Scientist: The target is a DNA mimic protein DMP19 C-terminal domain-containing protein from Bacillaceae: MTKLEKMSKDDIWNAVIQIISSNDYPTESKMLNELFIVFQYYSELESGGHESFFNWMQGDIEEVGVSDYLNDLIYVLVKIGANECAVIMKKYGYEMWQFFKALEAGEMVEDSFYQVIEIADREYYSQDGKLEQLLEEYFVKVYPQLINE

The starting design is an 87-residue minibinder: MRKKKINFSKILSFVLAGKSPSSQKTILEYFIKEKEIDEEDLEELIEEVKEKIESSTGDEERREKAEDILDILKERLEEARERRRRR

Backbone model:
């Protein structure tokens, strides 16, 4: 049995995280960039919802540009089968970002921002862990390619 | 010239995703070595973990993971300070 054939899903998960974290997004690799942003979306949604996502990812979003960043995130969510998450970002992503930036600029939009955040978070939470499962399956699928690049 | 500042929030995101306490420790120790995290960086990372703990009101499991990571970081900081004092 090869080392790869002996790895559990959790082993592969941990290995992929180490690989993508050893790179500084954005990179030259489209695959690494997609893995990075979809993982960060998952991780922040699991800890603090869409507010946490924008708070911690805003530097990357500003560096890449919100249009390109959100389109890339939506694309990879669809690619891995996370269509409900892709719908959330299609429906609310730009609106949440615009309110987030307006709030940081001192505009009085707290109620509007947290209203859209609550809706988006509720739609994510209603999926009851589907994104994690899809991400685990995707990591298993791409890991052989990732270690050969 | 100046290197780009280490993004500790992203590092913490990767560490907290570990599938066991031992995997989280392994991922964290990998980052400390690979990113050449020094005593000052450990102090900054500790502050980032404290922010995650303070913001984690509805996810007890993630909060507990963050508290475990904080304990590891404090131990590593004390080890770094002890090495400096012995020189």
């Amino acid at each position: 049995m090869t080392k790869l054939e002996k790895m559990s899903k959790d082993d592969i998960w941990n290995a992929v995280i180490q690989i993508i974290s050893s790179n500084d997004y954005p990179t030259e690799s489209k695959m690494l960039n997609e893995l990075f942003i979809v993982f960060q979306y998952y991780s922040e949604l699991e800890s603090g919802g869409h507010e946490s996502f924008f708070n911690w990812m805003q530097g990357d979003i500003e560096e890449v540009g919100v249009s390109d960043y959100l389109n890339d995130l939506i694309y990879v969510l669809v690619k891995i089968g996370a269509n409900e998450c892709a719908v959330i970002m299609k429906k609310y992503g730009y609106e949440m970002w615009q309110f987030f930036k307006a709030l940081e600029a001192g505009e009085m939009v707290e109620d509007s921002f947290y209203q859209v955040i609550e809706i988006a978070d509720r739609e994510y939470y209603s999926q009851d862990g589907k994104l994690e499962q899809l991400l685990e399956e995707y990591f298993v699928k791409v890991y052989p390619q990732l270690i050969n690049e | 010239m100046r290197k780009k500042k280490i993004n500790f929030s992203k590092i913490l995101s990767f560490v907290l995703a570990g599938k066991s306490p031992s995997s989280q420790k392994t991922i964290l120790e990998y980052f400390i070595k690979e990113k050449e995290i020094d005593e000052e960086d450990l102090e900054e990372l500790i502050e980032e973990v404290k922010e995650k703990i303070e913001s984690s009101t509805g996810d007890e499991e993630r909060r507990e993971k963050a508290e475990d990571i904080l304990d590891i970081l404090k131990e590593r900081l004390e080890e770094a300070r002890e090495r400096r004092r012995r020189r």

Where do they meet?

Colleague: On a mostly helical surface. The binder's Phe14 lies against the target's Ile20, Ser21 and Phe39, its Ser9 meets Trp56, and its Lys19 forms a salt bridge with Glu136. Its second helix runs past the target's Gln18, Ser21 and Ser22. All structures and outcomes here are computed predictions, not measurements.

Scientist: Each step edits the best design so far and is compared with it. What about threonine 26 to glutamine with glutamate 51 to valine?

Colleague: Predicted binding is about the same, so neither is kept. Position 26, in the second helix, loses its faint contact with the target's Gln18, while Val51, in the third, reaches the target's Trp56.

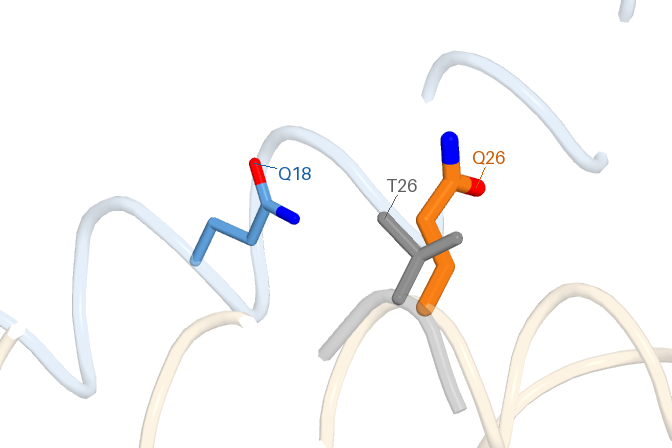
Threonine 26 to glutamine near the target's Gln18, with old side chains gray, new ones orange and target residues blue. Only one of the repeated predictions is pictured each time, with dashes for its possible hydrogen bonds; a bond that most other predictions lack is treated as absent in the text.

Scientist: And serine 9 to isoleucine, phenylalanine 14 to arginine and lysine 19 to methionine?

Colleague: Predicted binding is weaker, and the binder has no reliable placement. Putting a charge on a largely hydrophobic patch and removing Lys19's salt bridge are both plausible causes.

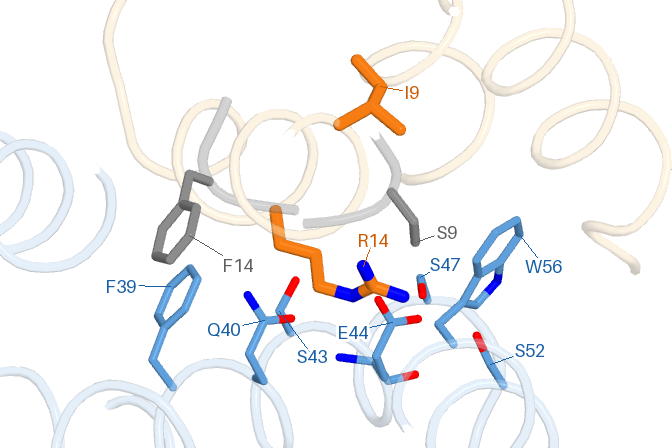
Phenylalanine 14 to arginine and serine 9 to isoleucine, overlaid on the earlier pose, near the target's Phe39 and Trp56.

Scientist: What about serine 9 to glutamine, serine 13 to arginine and arginine 62 to threonine?

Colleague: Predicted affinity holds roughly level, so the start stays. The binder shifts, its Gln9 still touches the target's Trp56, and its Arg13 gains a salt bridge with Glu44, to no evident benefit. Position 62 has no steady contact either way.

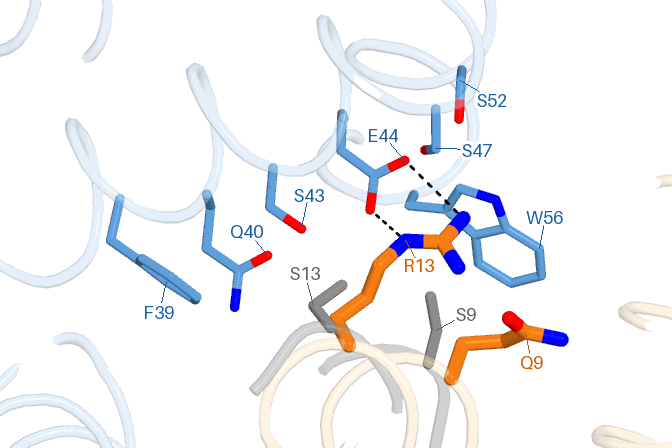
Serine 13 to arginine and serine 9 to glutamine near the target's Glu44 and Trp56.

Scientist: Serine 9 to histidine with phenylalanine 31 to histidine?

Colleague: The modelled interaction gets much stronger, and both carry forward. In a shifted pose, His9 in the first helix keeps the target's Trp56 and hydrogen-bonds to Glu44. His31, in the second, hydrogen-bonds to the side chain and backbone of the target's Ser21, which phenylalanine only rested against. Histidine offers a flat ring with polar nitrogens, which probably suits both spots, though the credit can't be divided.

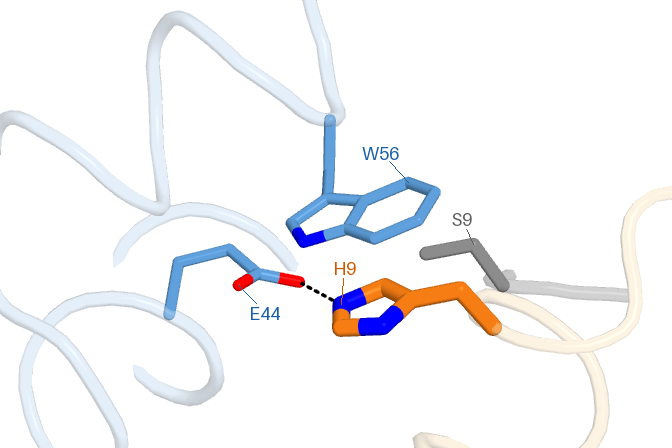
Serine 9 to histidine beside the target's Glu44 and Trp56.

Scientist: How do alanine 17 to serine and glycine 58 to isoleucine fare?

Colleague: Predicted affinity falls sharply. The binder moves, and its Ser17 keeps the backbone hydrogen bond to the target's Trp13 but loses the target's Ile17. A hydroxyl may suit this hydrophobic spot poorly. Ile58, in a loop, finds no steady partner.

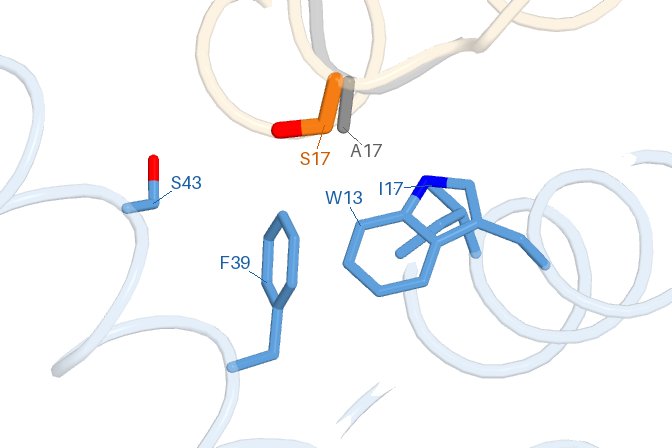
Alanine 17 to serine among the target's Trp13, Ile17 and Phe39.

Scientist: Histidine 9 to tryptophan and serine 20 to threonine?

Colleague: Predicted binding is far weaker. The pose changes, and Trp9 still meets the target's Trp56 but loses Glu44, suggesting that a ring alone isn't enough. The binder's loop position 20 loses a marginal contact with the target's Asn14.

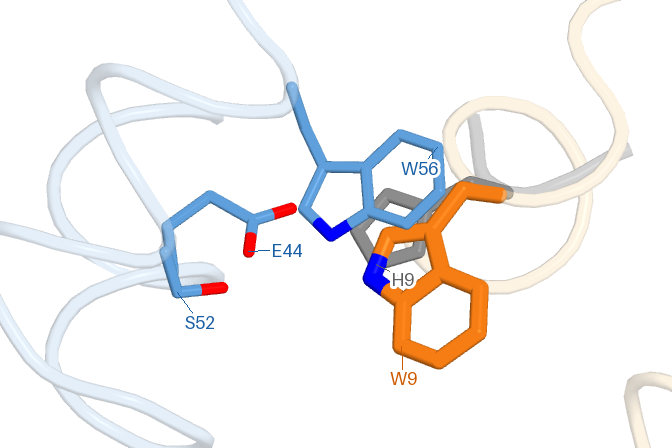
Histidine 9 to tryptophan near the target's Glu44 and Trp56.

Scientist: What happens with glutamate 34 to valine, glycine 58 to isoleucine and aspartate 59 to threonine?

Colleague: The modelled interaction gets weaker. Yet the previously unengaged loop now reaches the target, with Ile58 against Ser47 and Thr59 hydrogen-bonded to Glu46. Position 34 stays off the interface. The binder's Ala17 loses the target's Ile17, but the contacts don't really explain the decline.

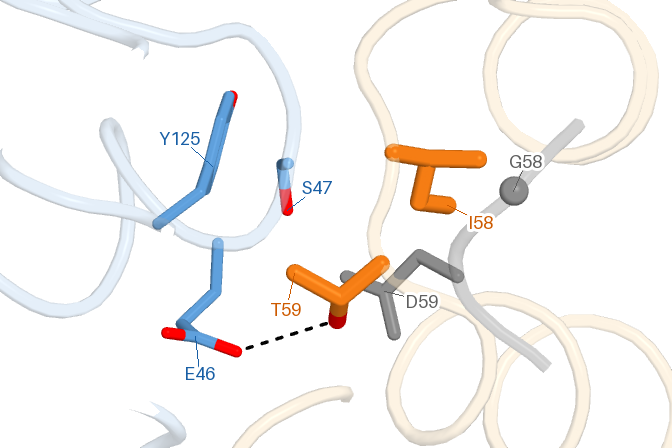
Aspartate 59 to threonine and glycine 58 to isoleucine near the target's Glu46 and Ser47, with the old binder overlaid on the new pose.

Scientist: And serine 13 to leucine with phenylalanine 14 to isoleucine?

Colleague: That pair is predicted to impair binding. Leu13 touches the target's Ser43, Glu44 and Ser47 but gives up serine's hydrogen bond to Gln40. Ile14 retains only the target's Ser21, whereas phenylalanine also covered Ile17, Ile20, Phe36 and Phe39. The shorter, branched side chain probably can't span that patch.

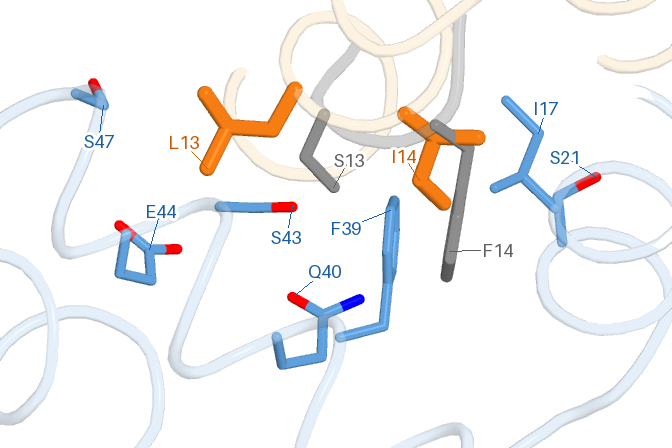
Phenylalanine 14 to isoleucine and serine 13 to leucine near the target's Ser21, Phe39 and Gln40.

Scientist: Histidine 9 to isoleucine and histidine 31 to serine?

Colleague: Predicted affinity falls steeply, and no trustworthy bound arrangement emerges. Isoleucine's side chain can't hydrogen-bond to the target's Glu44, and serine may be too short to replace histidine against the target's Ser21.

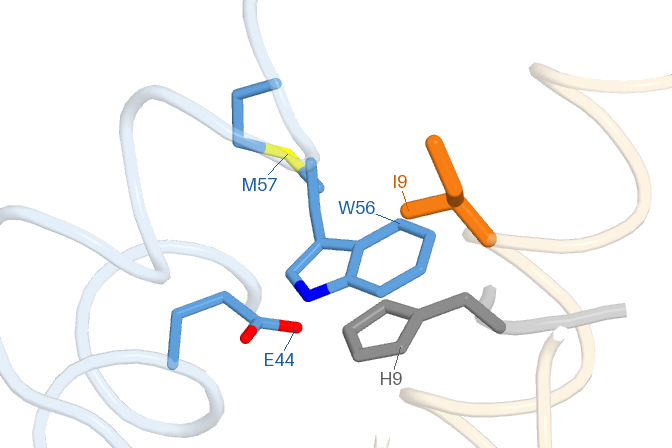
Histidine 9 to isoleucine near the target's Glu44, Trp56 and Met57.

Scientist: What about phenylalanine 14 to alanine with histidine 31 to aspartate?

Colleague: Predicted binding is weaker. Ala14 only grazes the patch that the ring filled. Asp31 still hydrogen-bonds to the target's Ser21 but loses the backbone bond and the packing. The binder's Lys35 picks up that backbone bond and a salt bridge with the target's Asp24, apparently without compensating.

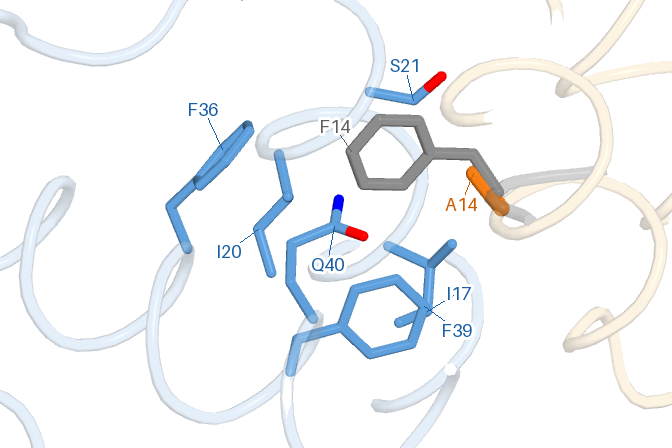
Phenylalanine 14 to alanine facing the target's Ile17, Ser21 and Phe39.

Scientist: Histidine 9 to lysine, phenylalanine 14 to tyrosine and histidine 31 to glutamine?

Colleague: The modelled interaction gets much weaker. Despite its positive charge, Lys9 loses the target's Glu44 and keeps only Trp56. Tyr14 holds most of the patch but not the target's Phe36, and Gln31 makes a hydrogen bond to the target's Ser21 without histidine's close fit. Any of these could contribute.

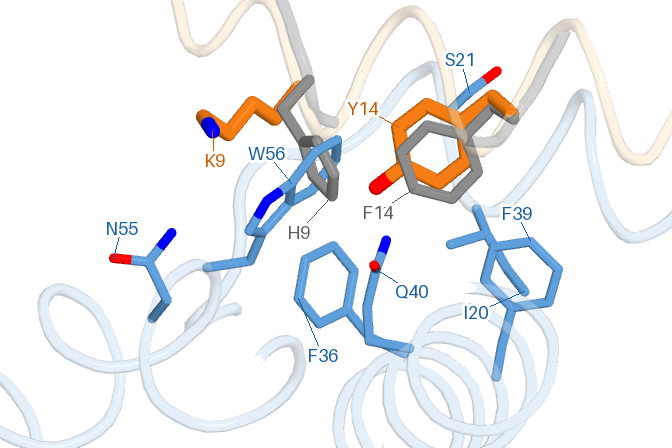
Phenylalanine 14 to tyrosine and histidine 9 to lysine near the target's Phe36, Phe39 and Trp56.

Scientist: How about serine 23 to asparagine, isoleucine 27 to methionine and histidine 31 to phenylalanine?

Colleague: Predicted affinity falls. All are in the second helix. Asn23 stays against the target's Asn14, Met27 trades the target's Gln18 for Ile17, and Phe31 touches Ser21 without hydrogen bonding. That fits a role for histidine's nitrogens, though it doesn't isolate one.

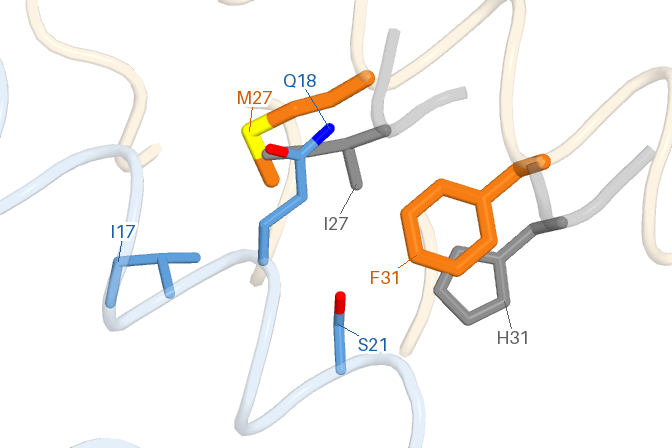
Isoleucine 27 to methionine and histidine 31 to phenylalanine near the target's Ile17, Gln18 and Ser21.

Scientist: Alanine 17 to glutamine with serine 23 to proline?

Colleague: They are predicted to impair binding severely. The binder's Gln17 gains a hydrogen bond to the target's Tyr42 but, like serine there, loses the target's Ile17. Pro23 still touches the target's Asn14, though proline restricts the backbone and could disturb the helix.

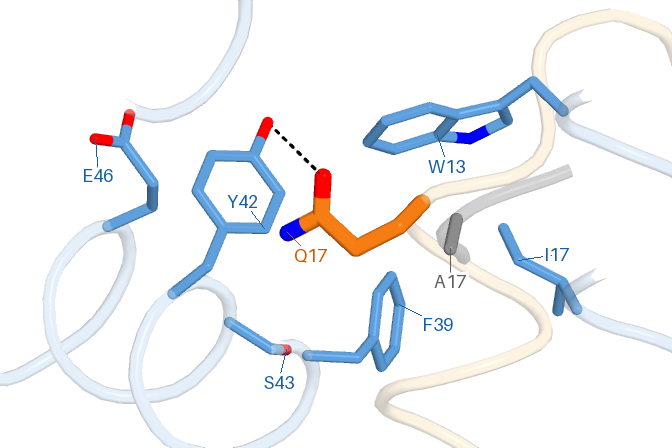
Alanine 17 to glutamine among the target's Trp13, Ile17, Phe39 and Tyr42.

Scientist: And phenylalanine 14 to leucine with serine 23 to aspartate?

Colleague: Predicted binding is much weaker. Leu14 keeps the patch apart from the target's Phe36, and Asp23 adds a hydrogen bond to the target's Asn14, while the binder's Ser13 loses its bond to Gln40. These modest changes don't readily account for so large a drop.

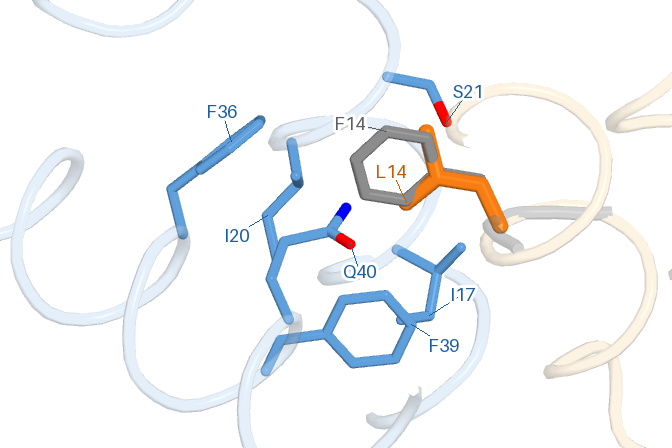
Phenylalanine 14 to leucine near the target's Ile20, Phe36 and Phe39.

Scientist: What about threonine 26 to glutamate, aspartate 59 to threonine and glutamate 61 to lysine?

Colleague: Predicted affinity rises, and all three are kept. Glu26 only brushes the target's Gln18, as threonine did. Positions 59 and 61 had no steady partners. Now Thr59 hydrogen-bonds to the target's Glu46, including backbone to backbone, and touches Tyr125, while Lys61, in the fourth helix, forms a salt bridge with Glu132. Removing negative charges facing an acidic surface plausibly helps, although Thr59 also appeared in a weaker combination.

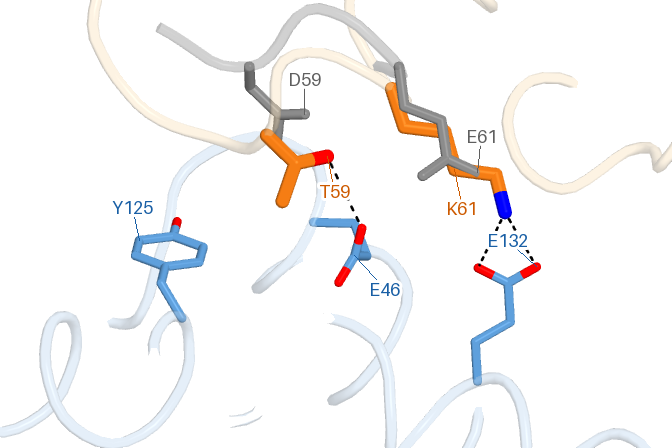
Aspartate 59 to threonine and glutamate 61 to lysine near the target's Glu46, Tyr125 and Glu132, with the old binder overlaid on the new pose.

Scientist: On this new design, what do serine 13 to leucine and phenylalanine 14 to isoleucine do?

Colleague: The modelled interaction gets weaker, as before. Leu13 loses hydrogen bonds to the target's Gln40 and Ser43, and Ile14 loses the target's Ile17 and Ile20. The binder's Arg62 also lets go of the target's Ser43.

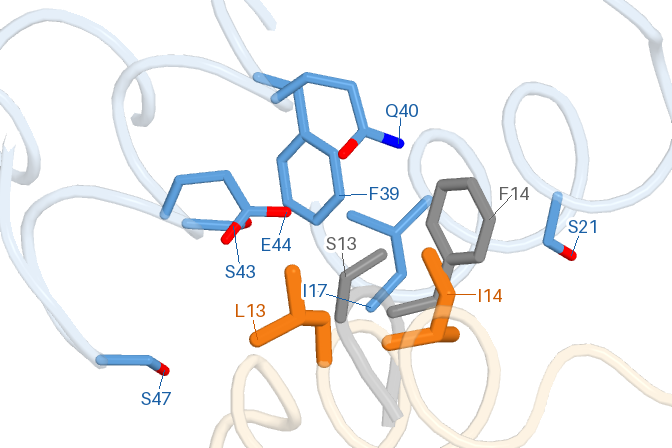
Phenylalanine 14 to isoleucine and serine 13 to leucine near the target's Ile17, Gln40 and Ser43.

Scientist: Leucine 16 to glutamate with tyrosine 30 to phenylalanine?

Colleague: Predicted binding is weaker. The edited positions keep their contacts, 16 faintly with the target's Ser47 and 30 with Ser22, but the binder's loop loses the target's Gly48 and its backbone bond to Tyr125. Added negative charge near an acidic surface may be responsible.

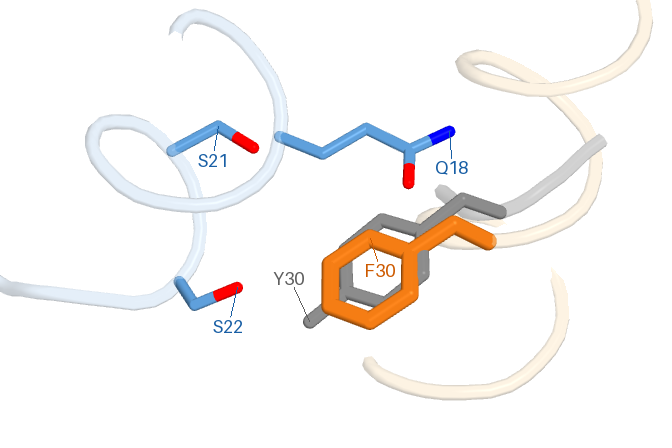
Tyrosine 30 to phenylalanine near the target's Gln18, Ser21 and Ser22.

Scientist: And threonine 57 to lysine with glycine 58 to isoleucine?

Colleague: The pair is predicted to improve binding, and both stay. Lys57 keeps threonine's contact with the target's Gly48 and adds salt bridges with Glu118 and Asp121. It also takes over glycine's backbone hydrogen bond to the target's Tyr125, while Ile58 settles against Ser47. A long, positive side chain suits that acidic patch and is the likelier contributor, since Ile58 was in weaker combinations too, but neither edit appears alone.

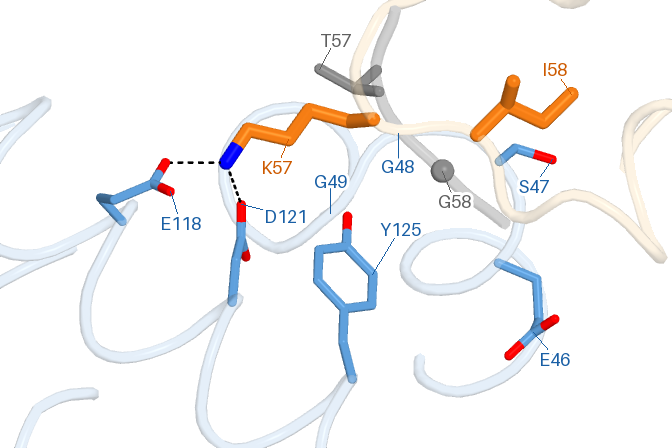
Threonine 57 to lysine and glycine 58 to isoleucine near the target's Ser47, Glu118, Asp121 and Tyr125.

Scientist: Which design is best overall?

Colleague: That one, with a confidently modelled interface and far stronger predicted binding than the start: MRKKKINFHKILSFVLAGKSPSSQKEILEYHIKEKEIDEEDLEELIEEVKEKIESSKITEKRREKAEDILDILKERLEEARERRRRR

It carries His9, Glu26, His31, Lys57, Ile58, Thr59 and Lys61.

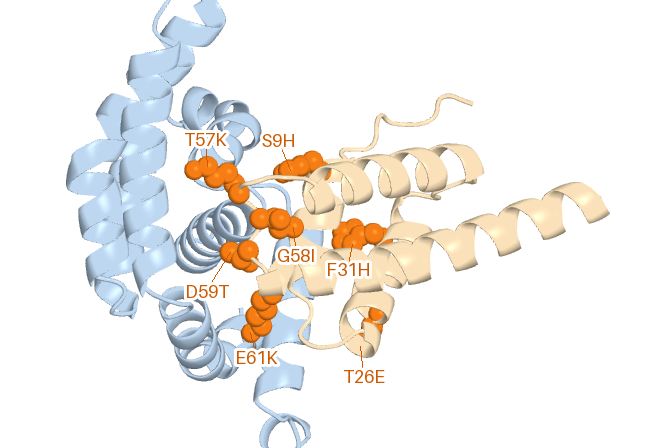
The final complex, with the target pale blue, the binder pale orange and side chains that differ from the start as orange spheres.

Scientist: So what does this target want from a binder?

Colleague: The predictions favor a hydrophobic center, with the binder's Phe14 across the target's Ile17, Ile20 and Phe39, and its small Ala17 beside Trp13 and Phe39. Around that, they favor rings that can hydrogen-bond, His9 at the target's Glu44 and Trp56 and His31 at Ser21, plus a small polar Ser13 at Gln40.

Toward the target's acidic residues, they favor lysines at binder positions 19, 57 and 61, with Thr59 bonding to the target's Glu46 and Arg62 to Ser43 and Ser47. They disfavor replacing Phe14 or either histidine, putting polar side chains at 17, and probably placing negative charge near those acidic patches. Since the edits come in groups, each single-position preference remains an inference.